A lone tryptophan marks one end of the site considered here, on a MarR family winged helix-turn-helix transcriptional regulator from an unclassified Nonomuraea. The site combines acidic, hydrophobic and arginine side chains, mostly on helices.

Target sequence: MDDSAWHIEEASLVLVEATLDAMAALGDLSVPRLRVLLAVDRHGPMNLRSLAGRLDMSLSAAGRVVDRLDTAGLLSRAPAAHSRREIRITTTPAGREVLERLRAARRQRIGQALEKLAPDDHATLVRVLRRLTEAADS

Starting 84-residue minibinder: MRRRRSRRKRTRREVYELLFLLFTKIFLHGKGGDKDVSDDDIEKLAKAIVNNGDLDVDDVFEEVQNFSPASLKKLLRAVRRLAR

Computed backbone of the complex, before any changes:
Amino acid sequence: MDDSAWHIEEASLVLVEATLDAMAALGDLSVPRLRVLLAVDRHGPMNLRSLAGRLDMSLSAAGRVVDRLDTAGLLSRAPAAHSRREIRITTTPAGREVLERLRAARRQRIGQALEKLAPDDHATLVRVLRRLTEAADS
Amino acid sequence: MRRRRSRRKRTRREVYELLFLLFTKIFLHGKGGDKDVSDDDIEKLAKAIVNNGDLDVDDVFEEVQNFSPASLKKLLRAVRRLAR
């Protein structure tokens, strides 16, 4: 009798591969840069200390990644209103566009894999994955 | 770990478990990756992962944590191919 969780672990590597392929196709978006860009985009403006804590990175490591993304035009830093000591890190329109292109490329690669399934298997997989996600969130 | 007379190959399940843990560590703790690695070195590392059961996920992580996404993709594909 198979361990059901092992099959999910195996399938997750399909998703990992699709993500890596999309990152490579969009140029040198490393894993740490992606993590930082996603965190700032999803959670809104934040200072470096909060970002580092959220991602369990040292302050120096997070600072280096933010510097790289700022130089690339994907993040920006600005003093907060009413406090020039507080620096807020935000995503730029270019940063949001990079994330949208990554998501689209990843979903296209995943979609290509799904198209190889029989239609009944495809529909079943989508339905049960939704249920699994809901169960994991509860 | 106690040494054996010959290195033990990983089962297919053990390979996939290692890969899952490895990429989790890369996503949570990776320091950045611009290092492109030749196809030959990728193949050698993939063979080591499959054929040397004494390599643990931390050993592999230290080796690959700076790899570019393209090189990580090539490694993932090579390991999966060799584990079939």
């Amino acid at each position: 009798m198979d361990d059901s969780a092992w099959h999910i672990e195996e399938a997750s590597l399909v998703l990992v591969e699709a993500t890596l392929d999309a990152m490579a196709a969009l140029g040198d978006l490393s894993v740490p840069r992606l993590r930082v860009l996603l965190a700032v985009d999803r959670h809104g403006p934040m200072n470096l200390r909060s970002l580092a804590g959220r991602l369990d990175m040292s302050l120096s490591a997070a600072g280096r990644v933010v510097d790289r993304l700022d130089t690339a035009g994907l993040l920006s830093r600005a003093p907060a209103a009413h406090s020039r000591r507080e620096i807020r890190i935000t995503t730029t329109p270019a940063g949001r566009e990079v994330l949208e292109r990554l998501r689209a490329a990843r979903r296209q690669r995943i979609g290509q894999a799904l198209e190889k399934l029989a239609p009944d298997d495809h529909a079943t997989l989508v339905r049960v994955l939704r249920r699994l996600t809901e169960a994991a969130d509860s | 770990m106690r040494r054996r007379r010959s290195r033990r190959k990983r089962t297919r399940r053990e390979v996939y478990e290692l890969l899952f843990l490895l990429f989790t560590k890369i996503f949570l703790h990776g320091k950045g990756g611009d290092k492109d690695v030749s196809d030959d070195d990728i193949e050698k590392l993939a063979k080591a992962i499959v054929n040397n059961g004494d390599l643990d996920v931390d050993d592999v992580f230290e080796e690959v944590q700076n790899f570019s996404p393209a090189s990580l993709k090539k490694l993932l594909r090579a390991v999966r191919r060799l584990a079939r």

All structures and effects reported here come from computation, and none from experiment. Each round makes replacements in the template, the best design so far. The first template is the starting binder, which has no reliably predicted pose on the target.

## Round 1

Benchmarked against the template, the variant with D to E at position 34 ranks about equally for predicted binding. The longer acid, in a binder loop, forms modelled salt bridges with target R33 and R68. The charges are complementary, but the pairing brings no clear gain, and the replacement is dropped.

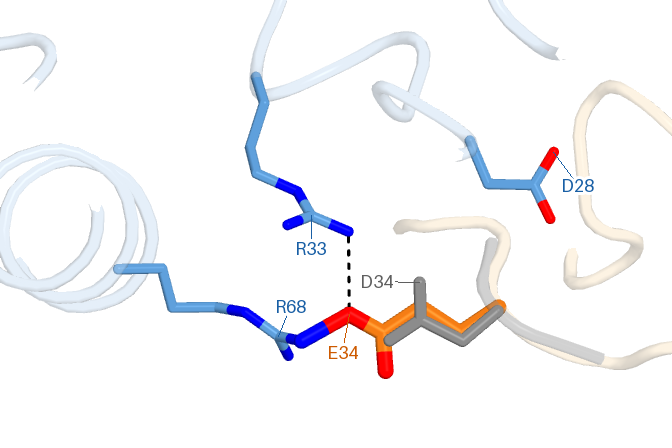
D to E at binder position 34 near target D28, R33 and R68, with the old side chain gray, the new one orange and target residues blue. The close-ups each come from a single predicted structure, whose polar contacts are dashed; the description keeps to bonds found in a majority of the models.

## Round 2

If R to K at position 12, Y to W at 16, F to I at 23 and F to I at 27 are engineered into the binder, the target is predicted to find it a looser partner. All four lie in helix 1. Neither design is placed with confidence, so contacts cannot explain the decline. The template stays.

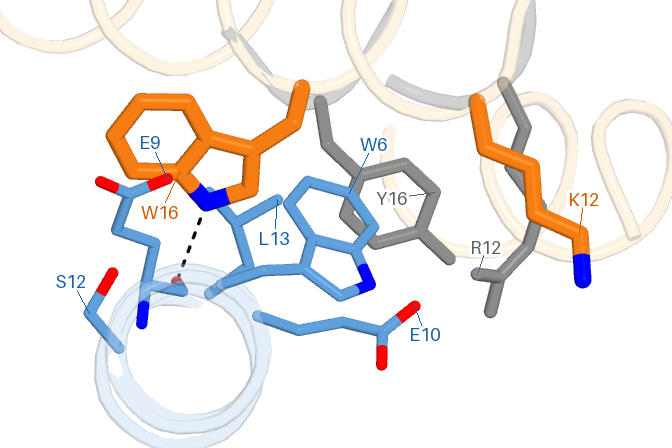
Y to W at position 16 and R to K at 12, with target W6, E9, E10, S12 and L13.

## Round 3

Introducing K to L at position 31 leaves predicted affinity essentially unchanged. This binder loop position exchanges a positive charge for a hydrophobic group, but the pose remains uncertain and no contact can be assigned. The replacement is not kept.

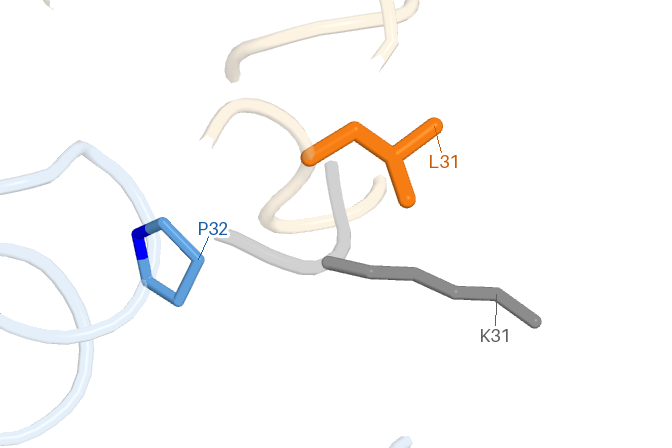
K to L at position 31, with target P32.

## Round 4

Compared with the template, the variant with F to W at position 27 ranks higher for predicted binding. A defined pose now emerges, in which this helix 1 tryptophan lies against target V31, L34, R35 and L38 and makes a backbone hydrogen bond with R35. The larger ring probably covers this patch, including the aliphatic stem of the arginine, better than phenylalanine can. The variant becomes the template.

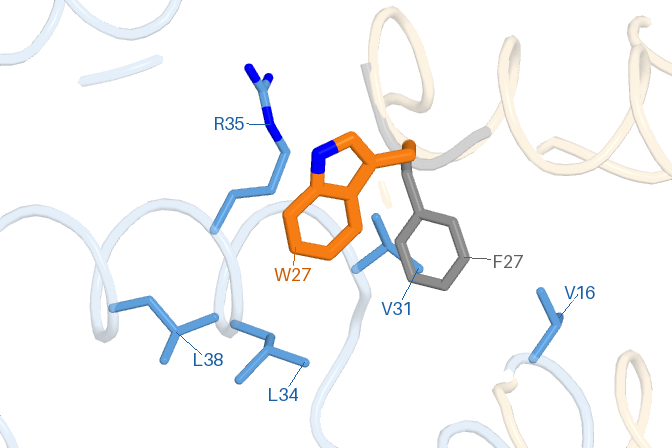
F to W at position 27, with target V16, V31, L34, R35 and L38.

## Round 5

With R to K at position 12, G to R at 30 and D to Q at 36, the binder is expected to be a looser partner. In the template, binder R12 forms a salt bridge with target E10, while in the loop G30 grazes target P32 and D36 sits near the like-charged target D28. The variant has no dependable pose. Losing a flexible glycine or adding charge near target arginines may contribute, but the effects cannot be separated. None is retained.

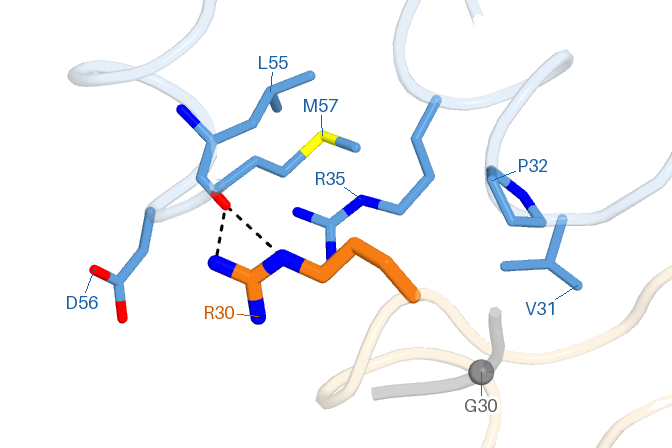
G to R at position 30, with target V31, P32, R35, L55, D56 and M57.

## Round 6

Introducing E to H at position 17 increases predicted affinity. The original glutamate, in binder helix 1, lies close to target E9, whereas the mostly neutral histidine only brushes it. Relief of repulsion between the two acids is the likely benefit, and it comes despite a lost contact between binder P69 and target D28. The replacement is carried forward.

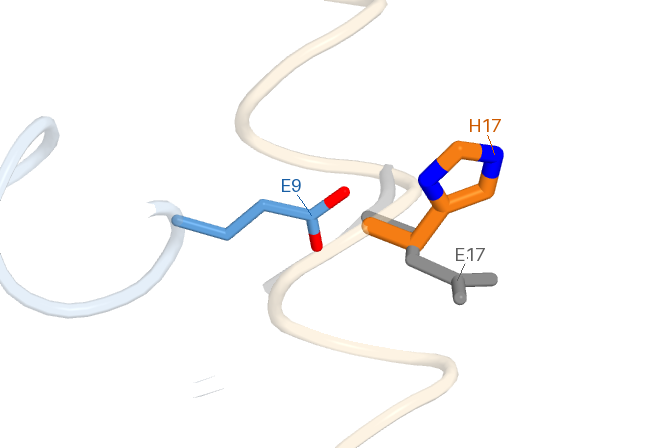
E to H at position 17, with target E9.

## Round 7

Against the template, the variant with W to Y at position 27, L to F at 72 and R to N at 80 ranks far lower for predicted binding. Binder W27 originally covers target V31, L34 and R35. In helix 4, L72 rests on target L20 and R80 pairs with target E17. With a smaller ring, a bulkier hydrophobe and a neutral amide in their places, the pose becomes uncertain. Any of the three could be responsible, and the template stays.

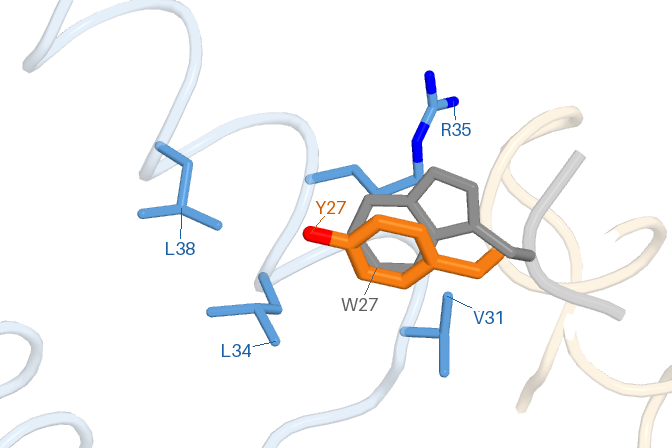
W to Y at position 27, with target V31, L34, R35 and L38.

## Round 8

If the binder receives F to L at position 23, D to E at 34, K to N at 73 and L to F at 76, it is predicted to be a much looser partner. In the template, F23 packs against target V16 and L20, and D34 pairs with target R33 while lying near D28. Binder K73 bridges to target D21, and L76 rests on target E17. The variant cannot be placed reliably. Altered packing is a plausible cause, since the replacement at 34 alone makes little difference in round 1, albeit on another template. All four are discarded.

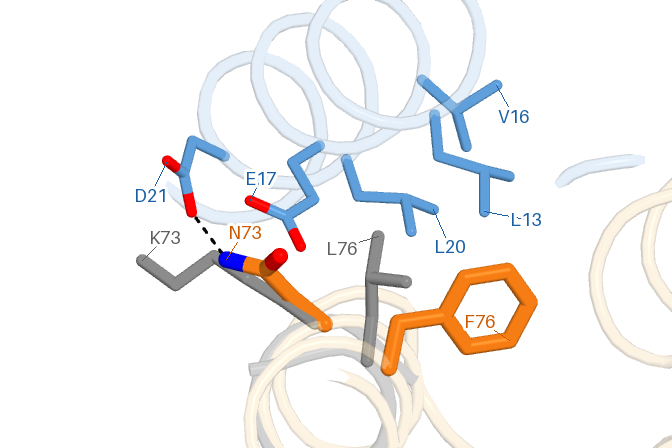
K to N at position 73 and L to F at 76, with target L13, V16, E17, L20 and D21.

## Round 9

Introducing R to E at position 13, G to T at 32 and R to D at 77 decreases predicted affinity. Position 13 still packs on target W6 but loses its salt bridge to D3. Position 77 trades packing and a salt bridge with target E17 for a like-charge approach, although it no longer brings an arginine near target R109. Binder T32 gains a backbone hydrogen bond with target S30, and binder K73 now pairs with target E17. The two charge reversals facing an acidic surface probably outweigh these gains. The template is unchanged.

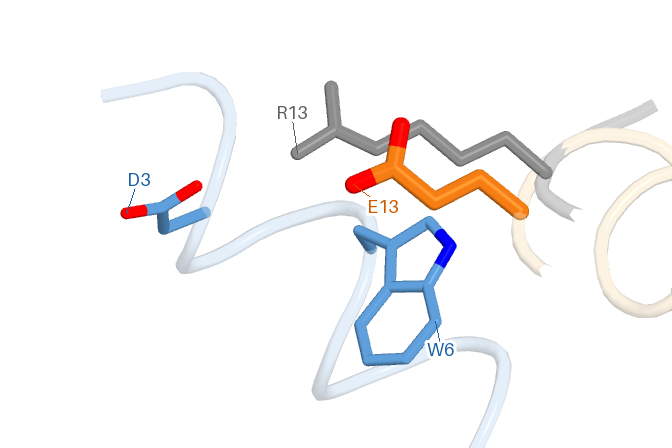
R to E at position 13, with target D3 and W6.

## Round 10

Benchmarked against the current template, K to L at position 31 ranks lower for predicted binding. The binder lysine just reaches target P32, and the leucine makes equally marginal contact with V31 and P32. These contacts do not explain the decline, but a replacement that is neutral in round 3 evidently need not stay so in a different background. It is dropped.

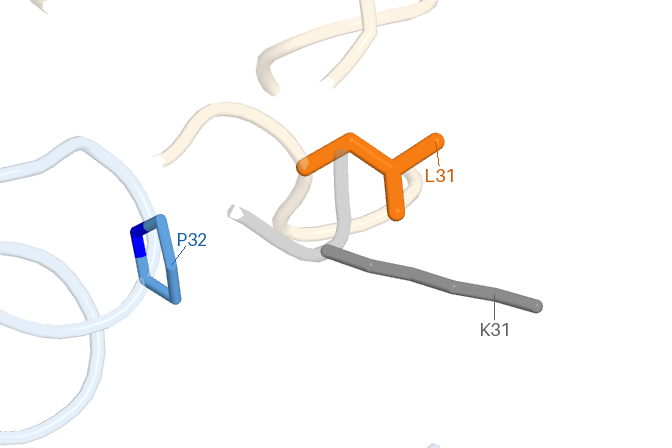
K to L at position 31, with target P32.

## Round 11

If R to P at position 10, N to D at 66 and K to A at 73 are engineered in, the target is expected to find the binder a tighter partner. Loop positions 10 and 66 make no persistent target contact before or after. At 73, the lysine's packing and salt bridge with target D21 give way to an alanine that skims target L20 and D21. That salt bridge appears dispensable, but the contacts do not reveal the source of the gain. All three enter the template.

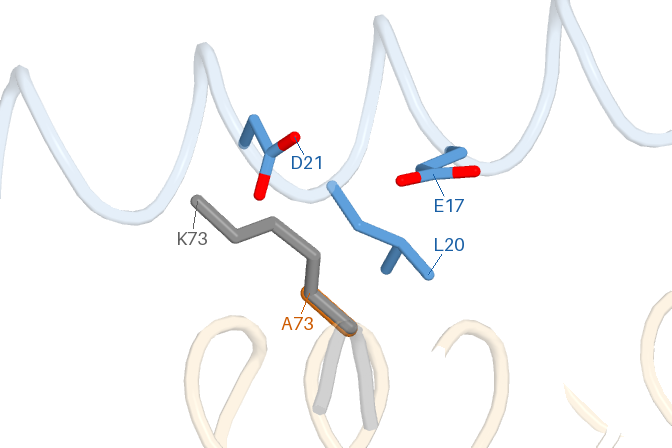
K to A at position 73, with target E17, L20 and D21.

## Round 12

Introducing Y to D at position 16, L to A at 28, F to L at 61 and P to A at 69 increases predicted affinity. Binder Y16 packs on target W6, E10 and L13; the aspartate keeps only the L13 packing and sits near the like-charged E10. Position 28 retains its backbone hydrogen bond with target R35, and position 61, in helix 3, has no consistent target contact. In helix 4, P69 touches target L20, M23, A24 and S30, but alanine touches only M23.

Elsewhere, binder A73 settles onto target L20, and binder R80 switches its salt bridge from target E17 to E10. Smaller side chains may let the helices seat better, though no single replacement can be credited. All four are carried forward.

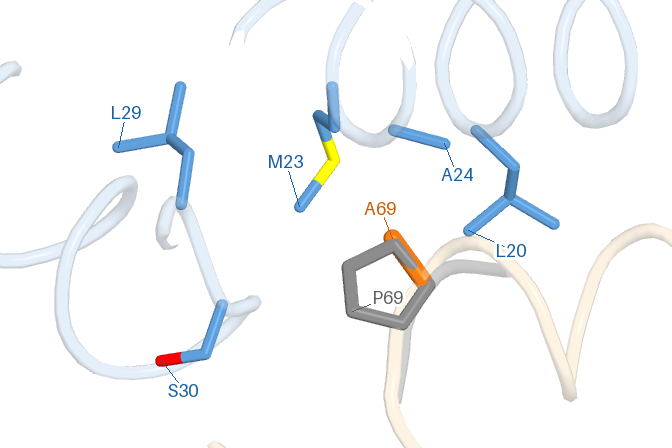
P to A at position 69, with target L20, M23, A24, L29 and S30.

## Round 13

Relative to the template, the variant with V to A at position 79 ranks about equally for predicted binding. Neither side chain at this binder helix 4 position engages the target steadily, which may be why trimming it matters little. Valine stays.

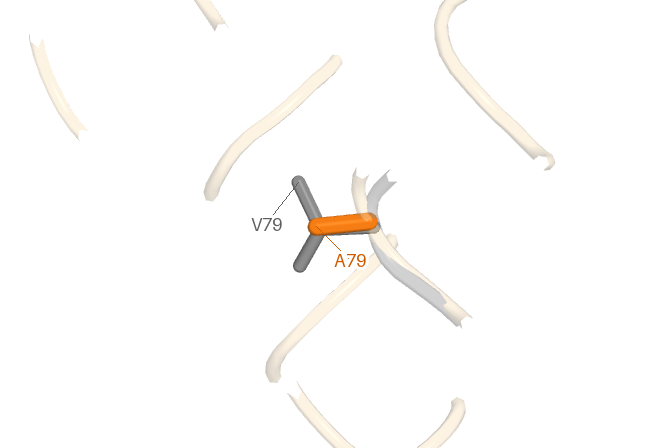
V to A at position 79, with no target residue close enough to be drawn.

## Round 14

With R to S at position 13, W to Y at 27, R to S at 77 and R to H at 80, the binder is predicted to be a much looser partner. Binder Y27 keeps the packing and backbone hydrogen bond with target R35 but loses V31, L34 and L38. Positions 13 and 80 still rest on target W6 and L13, respectively, while S77 hardly reaches target E17. Salt bridges to target D3, E10, E17 and D21 all disappear. Reduced hydrophobic coverage and lost charge pairing probably both contribute, and the template stays.

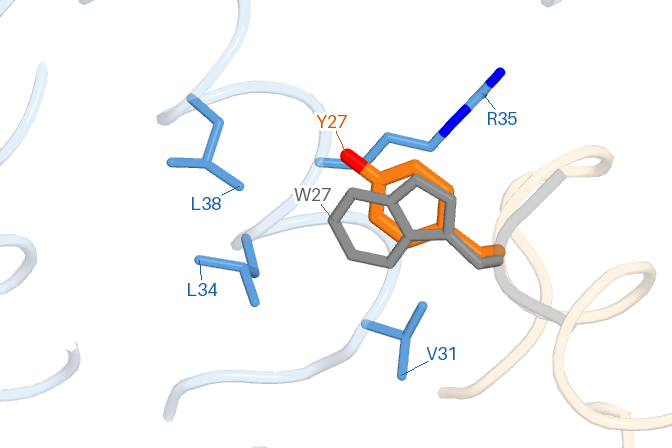
W to Y at position 27, with target V31, L34, R35 and L38.

## Round 15

Introducing D to E at position 16, L to V at 19, A to N at 69 and L to F at 72 greatly decreases predicted affinity. In the template, binder D16 and L19 lie against target L13, with D16 also near target E10, while A69 meets target M23 and L72 meets target L20. The variant has no trustworthy pose. Phenylalanine at 72 also features in the large decline of round 7, which suggests crowding, although it is never tested alone. Nothing is retained.

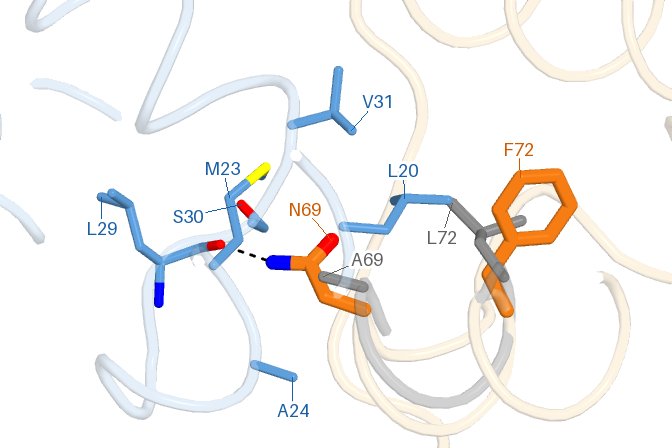
A to N at position 69 and L to F at 72, with target L20, M23, A24, L29, S30 and V31.

## Round 16

Measured in the model against the template, the variant with A to M at position 69 ranks lower for predicted binding. Alanine contacts only target M23, while methionine also reaches A24, S30 and V31. More contact therefore need not help; the longer side chain may hinder the seating of binder helix 4. Alanine stays.

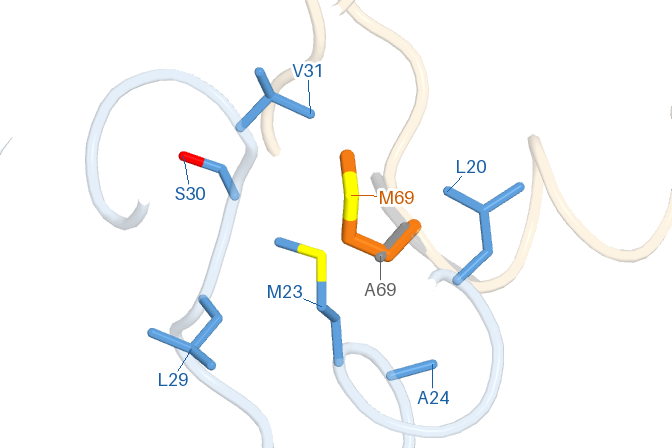
A to M at position 69, with target L20, M23, A24, L29, S30 and V31.

## Final design

The best design is the round 12 variant, which accumulates the replacements of rounds 4, 6, 11 and 12. Its predicted binding ranks far above that of the starting binder, and its interface is modelled with confidence.

Final sequence: MRRRRSRRKPTRREVDHLLFLLFTKIWAHGKGGDKDVSDDDIEKLAKAIVNNGDLDVDDVLEEVQDFSAASLAKLLRAVRRLAR

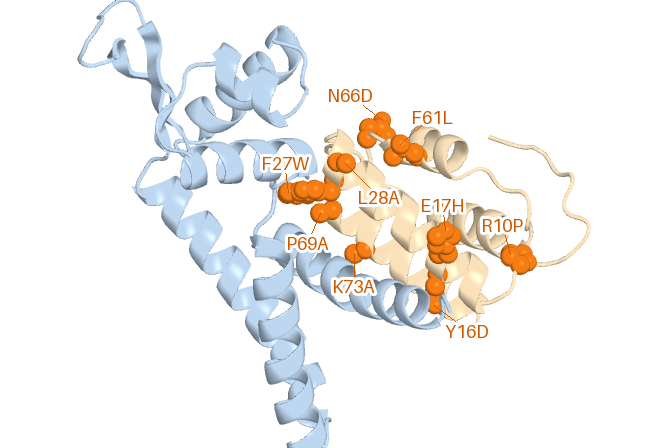
The final complex, with the target pale blue, the binder pale orange and side chains that differ from the start as orange spheres.

The predictions favor tryptophan at binder position 27, covering target V31, L34, R35 and L38, and histidine rather than an acid at 17, where it hydrogen-bonds to target E9 in the final model. Both preferences rest on single replacements. Binder L19, F23, I26, L72, A73 and L76 supply hydrophobic packing across target L13, V16, L20 and V31, and binder F20 lies on target E9 and S12. At 69, beside target M23, alanine is preferred to methionine.

Grouped replacements suggest keeping arginines at binder 13, 77 and 80, which face target D3, E17 and D21, and E10, respectively. Binder D34 supplies the opposite charge for target R33 and R68. The predictions disfavor methionine at 69 and leucine at 31 and, less certainly, a smaller ring at 27, phenylalanine at 72, and acidic or neutral residues in place of the three arginines.